# A minibinder for a PepSY domain-containing protein

The target is a PepSY domain-containing protein from Synechococcales, and the sequence used here may be just one domain of it.

Target sequence: MHQTRAAIARQLSSHQGEAVQVVKADVAQGHRIRGLAVCPGRVMSFVLDACTGSVRTRNLLELSSLTRDLA

The starting binder is a helical protein of 87 residues: MEEVFEMLRRFEERLNNATGPGAEEVRRRIVREQKQLVERYRDRMSDRVYRQIMEIFEEAGDDAEAILDILRRIFRRIARAERRAAQ

A model of the two together, with the target as the first chain:
């Protein structure tokens, strides 16, 4: 597998419409890459199909909700 | 909160030193300790936020370095909110 975190981050950023940083990336079955990524307000999981370029994301945590819940 | 960030720094040092045989067990132990740290602050978060954080642990598995990066972000937000509430 030769996709770098930078290449994955570019695909995720394009999909999300904002800058995304990869914190975990693992090769899974069927040419899939799955992991965890962050942007300024969110933590998300992702699955990228390396053959098709399709991306699915799931929002795991809104970081802004931490501030609202405490204040 | 100084104690939390000191604990996070120590996790980083242990992960940087975790090489060779047994490194995977060290990573698993650190993940357990990271969960314990979150549990220590359970009262500072809603049930929803707590479940979301536990889901992050589920997705990350034994990747203690990924968890560390995320926990720094979480606790920085908690610390900032606590400073504002004290005003």
């Amino acid at each position: 597998m030769h996709q770098t975190r930078a290449a994955i981050a570019r695909q995720l950023s394009s999909h999300q419409g904002e800058a995304v940083q990869v914190v975990k990336a693992d090769v899974a079955q069927g040419h899939r890459i799955r992991g965890l990524a962050v942007c300024p307000g969110r933590v998300m999981s992702f699955v990228l199909d390396a053959c098709t370029g399709s991306v699915r994301t799931r929002n795991l945590l809104e970081l802004s909700s931490l501030t609202r819940d405490l204040a | 909160m100084e104690e939390v960030f000191e604990m996070l720094r120590r996790f980083e040092e242990r992960l940087n030193n975790a090489t060779g045989p047994g490194a995977e067990e060290v990573r698993r132990r650190i993940v357990r300790e990271q969960k314990q740290l979150v549990e220590r602050y359970r009262d500072r978060m809603s049930d929803r936020v707590y479940r979301q954080i536990m889901e992050i642990f589920e997705e990350a598995g034994d990747d203690a370095e990924a968890i560390l990066d995320i926990l720094r972000r979480i606790f920085r937000r908690i610390a900032r909110a606590e400073r504002r509430a004290a005003q």

The target's site spans strand residues such as Val23, Lys24, Val43, Arg58, Leu60 and Leu61, a helical stretch from Leu63 to Thr67, and nearby loops. Helices 3 and 4 of the binder lie against it.

All structures and changes in binding described here are computed, not measured. Each trial edits the binder and is compared with the baseline, the best design up to that point.

## Helix 3

Is Ala60→Pro predicted to strengthen, weaken or preserve binding? It weakens it greatly, by this estimate. Ala60, late in helix 3, only grazes the target's Lys24 and Leu36, and the proline variant cannot be placed reliably on the target. Proline lacks a backbone NH for helical hydrogen bonding, so it probably distorts this end of the helix.

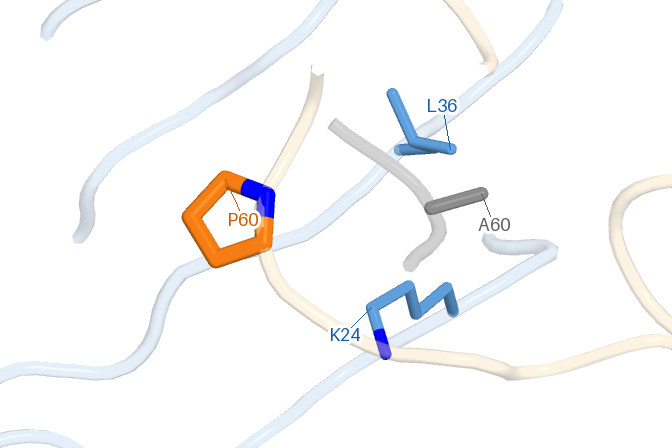
Ala60→Pro is overlaid on the earlier design's pose near Lys24 and Leu36, with the old side chain gray, the new one orange and target residues blue. These views use one predicted model apiece and draw its polar contacts as dashes; a bond that most other predictions lack is treated as absent in the text.

Do Ile56→Val and Glu59→Asp together improve recognition of the target? No, predicted recognition worsens. Ile56 rests against the target's Val43, Leu60 and Leu61, while Glu59 meets Leu36 and Leu60 and forms a salt bridge with Arg58. Each replacement is a carbon shorter and reaches only Leu60. The binder's Asp63 also loses its salt bridge to the target's Lys24. Lost reach is a plausible cause, though the edits cannot be judged separately.

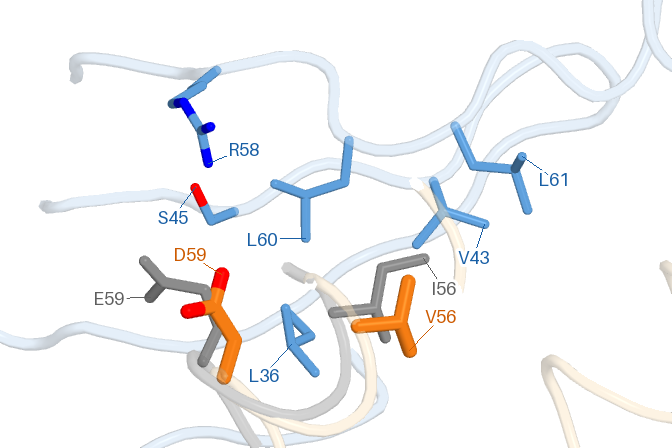
Ile56→Val and Glu59→Asp are shown with the target's Leu36, Val43, Arg58, Leu60 and Leu61.

Is the expected effect of Ile53→Leu on affinity enhancing, neutral or detrimental? Strongly detrimental. Ile53 just brushes the target's Leu61, and leucine makes no lasting contact. Elsewhere, the binder's Glu55 leaves the target's Leu60, Glu59 loses its salt bridge to Arg58, and Arg77 loses its hydrogen bond to the Leu63 backbone. Such scattered losses suggest that isoleucine's branching helps position the helices.

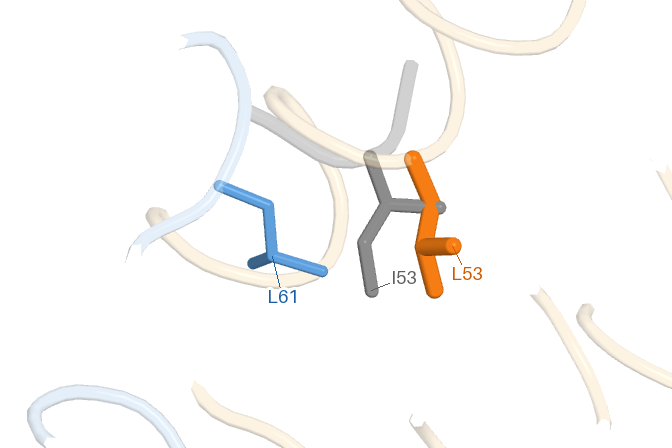
Ile53→Leu is shown beside the target's Leu61.

What is the best estimate of how Arg44→Lys and Glu55→Arg affect binding? They roughly preserve it. Position 44, in helix 2, skims the target's Leu70 with either side chain. Glu55 lies against the target's Leu60 and pairs with Arg58, whereas the new arginine puts a positive charge near Arg58. That this is tolerated suggests the salt bridge contributes little.

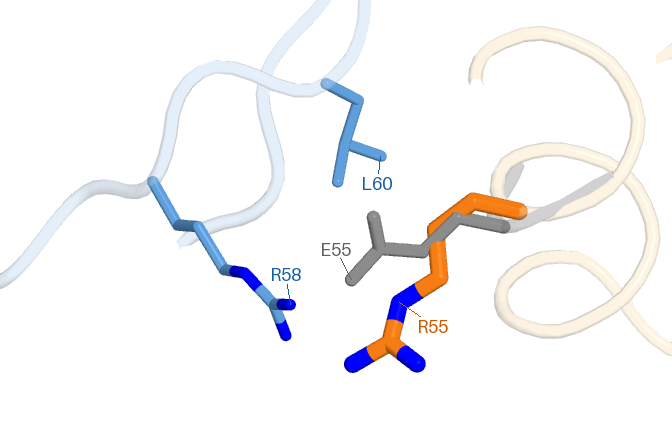
Glu55→Arg is shown with the target's Arg58 and Leu60.

Does Glu55→Asp alone improve recognition? No, predicted recognition is essentially unaffected. The shorter acid gives up both the target's Arg58 and Leu60 and finds no steady partner. This single edit is cleaner evidence that Glu55's contacts are dispensable.

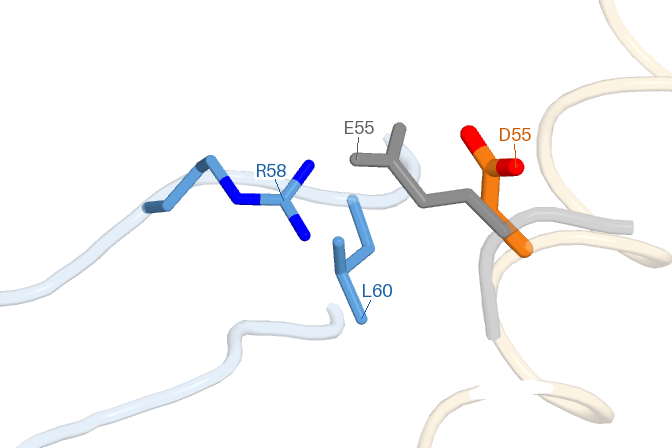
Glu55→Asp is shown with the target's Arg58 and Leu60.

How would you classify Val49→Tyr with Glu55→Trp? The pair is predicted to be very detrimental. Val49, early in helix 3, sits against the target's Leu66 and Asp69, but tyrosine meets Leu61 instead. Tryptophan keeps position 55 on the target's Leu60 without the salt bridge, and the binder's Ile70 slips off the target's Val23. Since losing that bridge is tolerated in other trials, bulk is the likelier problem, though either ring could be responsible.

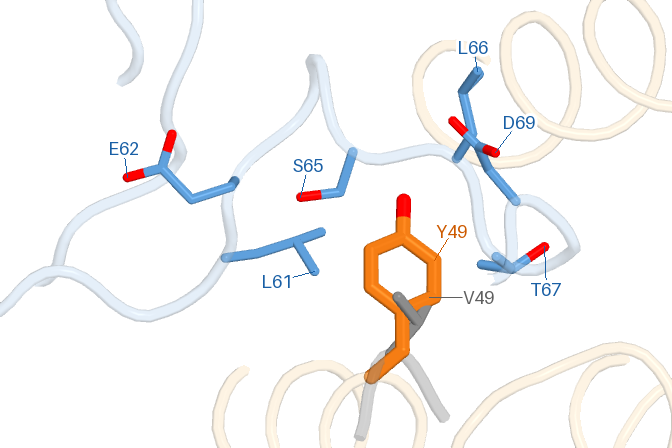
Val49→Tyr is shown among the target's Leu61, Ser65, Leu66 and Asp69.

## Helix 4

Do Ala66→Phe and Ile74→Ala strengthen, weaken or preserve binding? They weaken it greatly, by this estimate. In the baseline, Ala66 touches the target's Val23, and Ile74 nestles against Leu61 and Leu66. The variant has no dependable bound arrangement. Phenylalanine may crowd the first spot, alanine may leave a hydrophobic gap at the second, or both may happen.

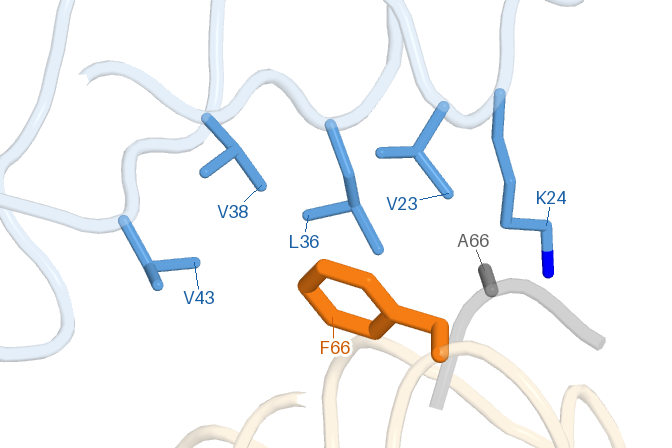
Ala66→Phe is shown with the target's Val23, Lys24, Leu36, Val38 and Val43.

Is the target better recognized after Ala66→Val and Arg84→Lys? No, modelled recognition worsens. Valine still touches the target's Val23, but the binder's Ile70 loses that residue and Asp63 no longer lies against Lys24. Position 84 has no regular target contact before or after. Suspicion therefore falls on valine, whose branched side chain may fit poorly here, although it is not tested alone.

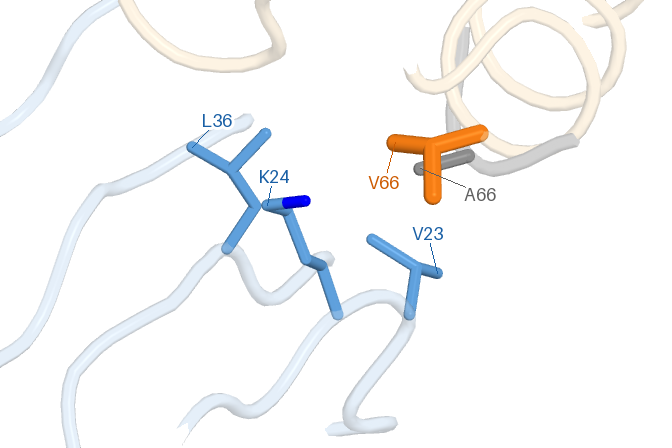
Ala66→Val is shown with the target's Val23, Lys24 and Leu36.

Are Arg44→Gln and Ala66→Pro enhancing, neutral or detrimental? Neutral, in the prediction. Gln44 trades a glancing contact with the target's Leu70 for a backbone hydrogen bond with Ala71. Pro66 keeps the target's Val23 and adds Lys24. The binder's Ile70 again loses Val23, so that loss alone need not be costly. Proline is compact and often suits the start of a helix, which may explain the contrast with position 60.

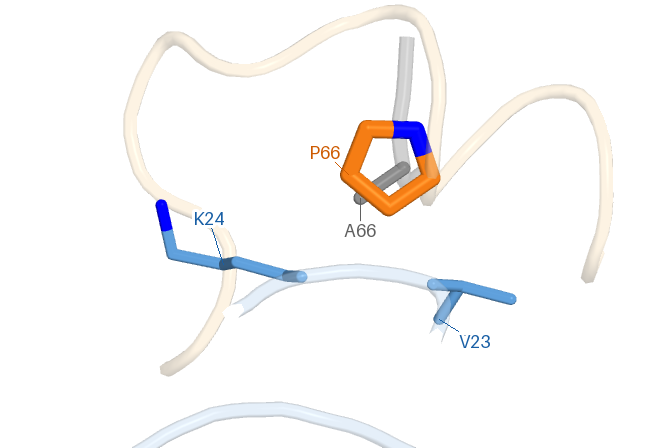
Ala66→Pro is shown beside the target's Val23 and Lys24.

## Around the start of helix 3, and farther out

What does Val49→Ala do to estimated binding? It strengthens it, and the edit enters the baseline. Alanine keeps the target's Leu66 and releases Asp69. The binder's Ser46 gains a backbone-to-backbone hydrogen bond with Leu66, and Ile78 shifts from the target's Leu70 onto Leu66 and Thr67. These changes apparently outweigh losing Glu55's contact with the target's Leu60 and Arg77's bond to the Leu63 backbone. A smaller side chain may let the target's helical stretch settle closer.

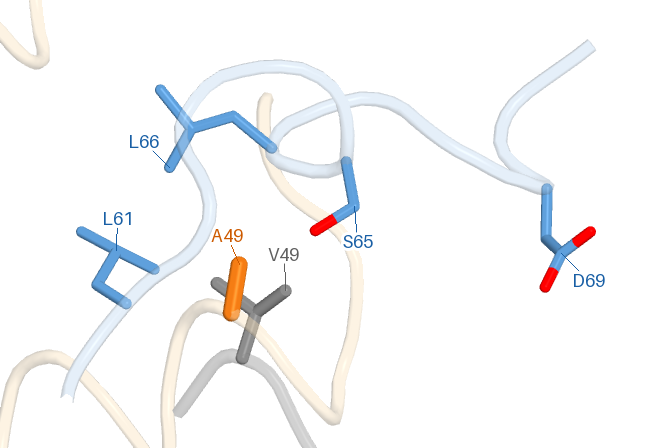
Val49→Ala is shown with the target's Leu61, Ser65, Leu66 and Asp69.

Does Asp43→Ser improve on this new baseline? No, predicted recognition stays about level. Both side chains, in helix 2, make only marginal contact with the target's Leu70, so the negative charge seems unimportant.

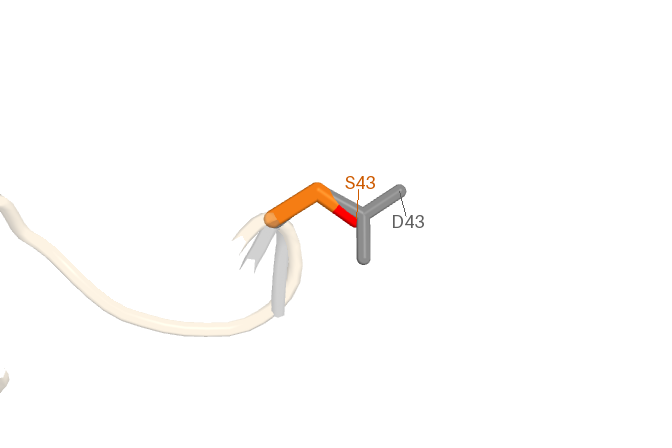
Asp43→Ser is shown, with no target residue near enough to draw.

How do Met45→Tyr and Gln52→Tyr rate for affinity? They are computed to be strongly detrimental. Position 45, in the loop before helix 3, still grazes the target's Leu66 and Leu70, and position 52 still rests on Leu60 and Leu61. The unchanged contacts do not explain the drop, and neither tyrosine can be singled out.

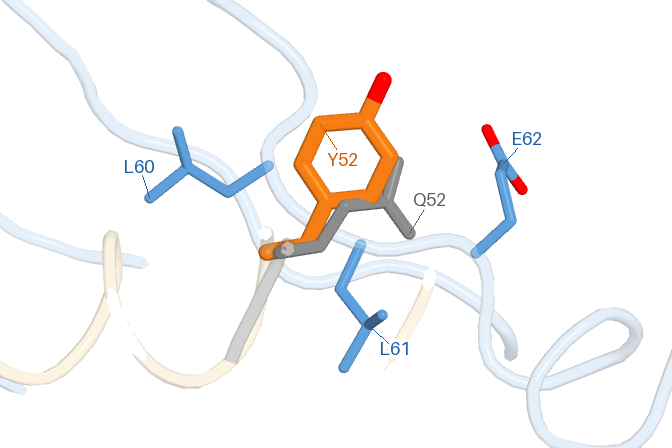
Gln52→Tyr is shown with the target's Leu60, Leu61 and Glu62.

Would Pro21→Glu strengthen, weaken or preserve binding? It preserves it, by this estimate. Neither residue in this binder loop engages the target consistently, so the added charge and flexibility probably have little to act on.

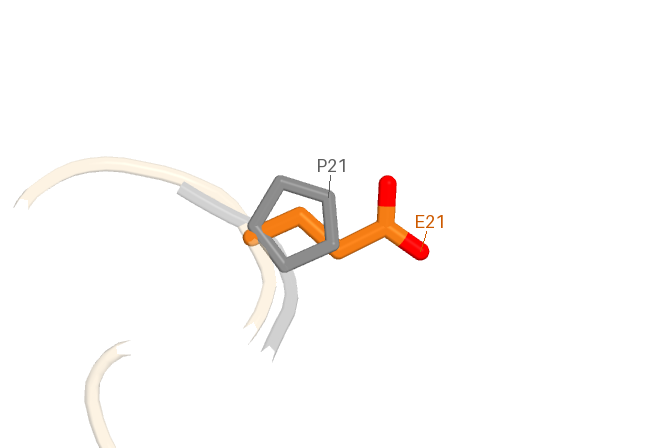
Pro21→Glu is shown, with no target residue close enough to appear.

## The helical face and its surroundings

Do Ala66→Leu and Arg73→Met confer better recognition? No, predicted recognition is far worse. Ala66 meets the target's Val23, while Arg73 hydrogen-bonds to Gln21 and lies along Val38. With both replaced, no reliable complex emerges. Methionine cannot reproduce arginine's hydrogen bonding, and leucine may be too large for position 66, as the phenylalanine and valine trials also hint. Either could account for the result.

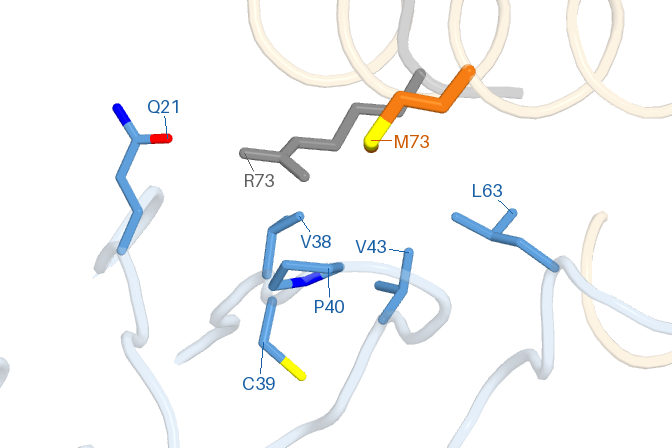
Arg73→Met is shown with the target's Gln21, Val38, Cys39 and Pro40.

Is Ser46→Glu enhancing, neutral or detrimental? It is expected to be neutral. This loop residue loses its hydrogen bond to the target's Ser65 backbone, keeps the backbone-to-backbone bond with Leu66, and now leans on Arg68. The backbones of the binder's Arg44 and Met45 also gain hydrogen bonds to Arg68. The gains may merely offset the loss.

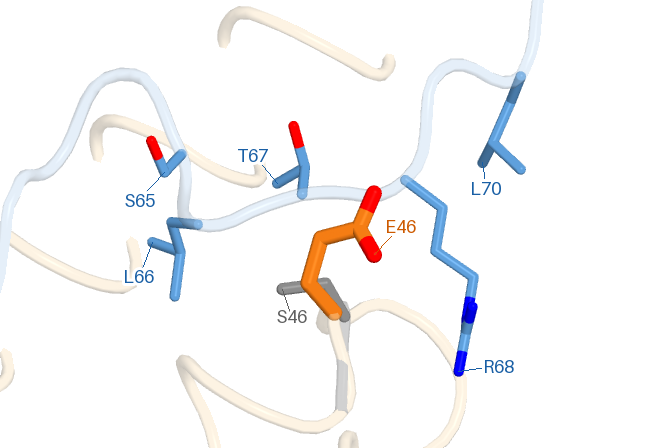
Ser46→Glu is shown with the target's Ser65, Leu66 and Arg68.

What is the estimate for Gln52→Asp with Asp69→Ile? Binding is predicted to strengthen, and both edits join the baseline. Asp52 keeps glutamine's contacts with the target's Leu60 and Leu61. Position 69, in helix 4, stays on the target's Val23, now offering a hydrophobic side chain in place of a charged one. The binder's Arg73 also gains a hydrogen bond to the target's Cys39 backbone. The better match to Val23 is an appealing explanation, but neither edit is tested alone.

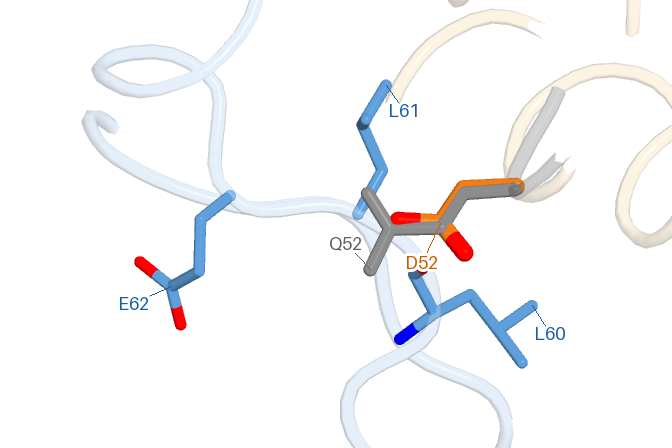
Gln52→Asp is shown with the target's Leu60, Leu61 and Glu62.

Do Glu6→Arg and Arg40→Ala improve recognition further? No, modelled recognition hardly changes. These positions, in helices 1 and 2, make no persistent target contact in either form, which probably explains why their charges matter so little.

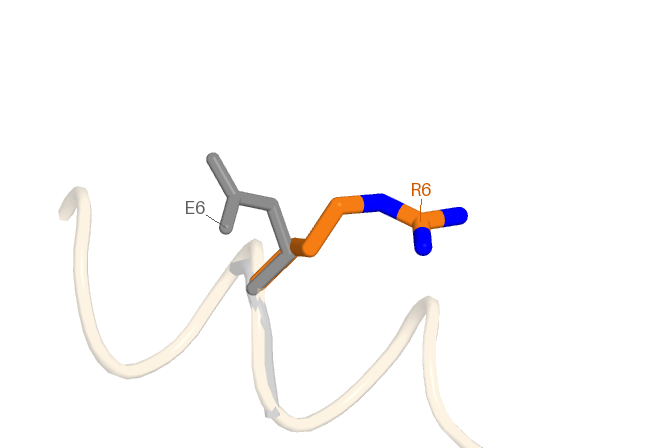
Glu6→Arg is shown, with no target residue within drawing range.

How should Asp43→Asn be classified? Neutral, by prediction. The amide just skims the target's Leu70, as the acid does. Like the serine trial, this suggests that the position needs no charge.

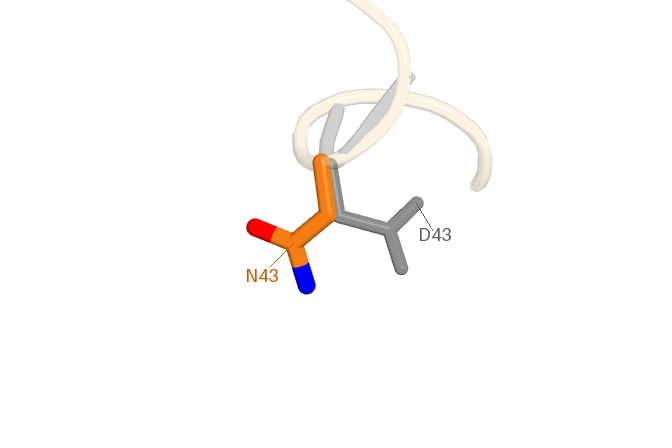
Asp43→Asn is shown, with no target residue near enough to include.

## The whole interface

The best design carries Val49→Ala, Gln52→Asp and Asp69→Ile. Its interface is modelled with confidence, and it is predicted to bind far better than the starting design.

Final sequence: MEEVFEMLRRFEERLNNATGPGAEEVRRRIVREQKQLVERYRDRMSDRAYRDIMEIFEEAGDDAEAILIILRRIFRRIARAERRAAQ

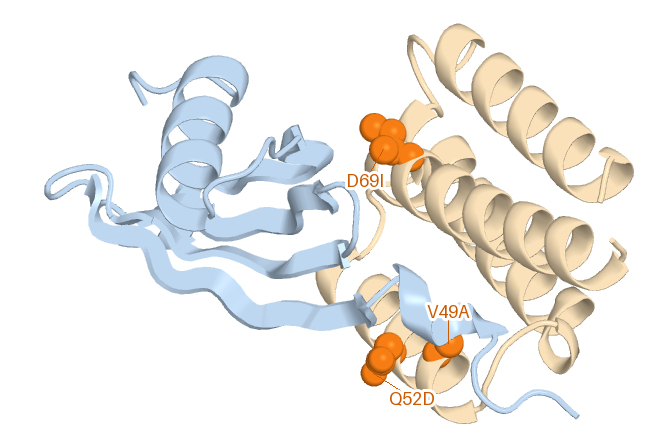
The final complex is shown with the target pale blue, the binder pale orange and the side chains that differ from the start as orange spheres.

The predictions favor a hydrophobic binder face. Ile56 covers the target's Val43, Leu60 and Leu61; Ile69 and Ile70 meet Val23; and Ile74 and Ile78 gather around Leu66. Just behind this face, binder position 53 prefers isoleucine even to leucine.

They also favor compact residues where the chains come close: alanine at binder position 49, and alanine or proline at 66. Aspartate suits position 52, at least alongside Ile69.

Polar groups border this face. The binder's Arg73 bonds to the target's Gln21 and Cys39 backbone, Arg77 to the Pro40 backbone, and the backbone at position 46 to that of Leu66. The binder's Asp63 pairs with the target's Lys24. These are reasonable to keep, though their individual worth is untested. Glu55's salt bridge appears optional, and binder positions 6, 21, 40, 43 and 44 tolerate the substitutions tried.

The predictions argue against proline at binder position 60. From paired edits, and so less certainly, they also discourage shortening positions 56 and 59, stripping Ile74 or Arg73 of their packing or hydrogen bonding, placing valine or anything larger at 66, and adding aromatic bulk at 45, 49, 52 or 55.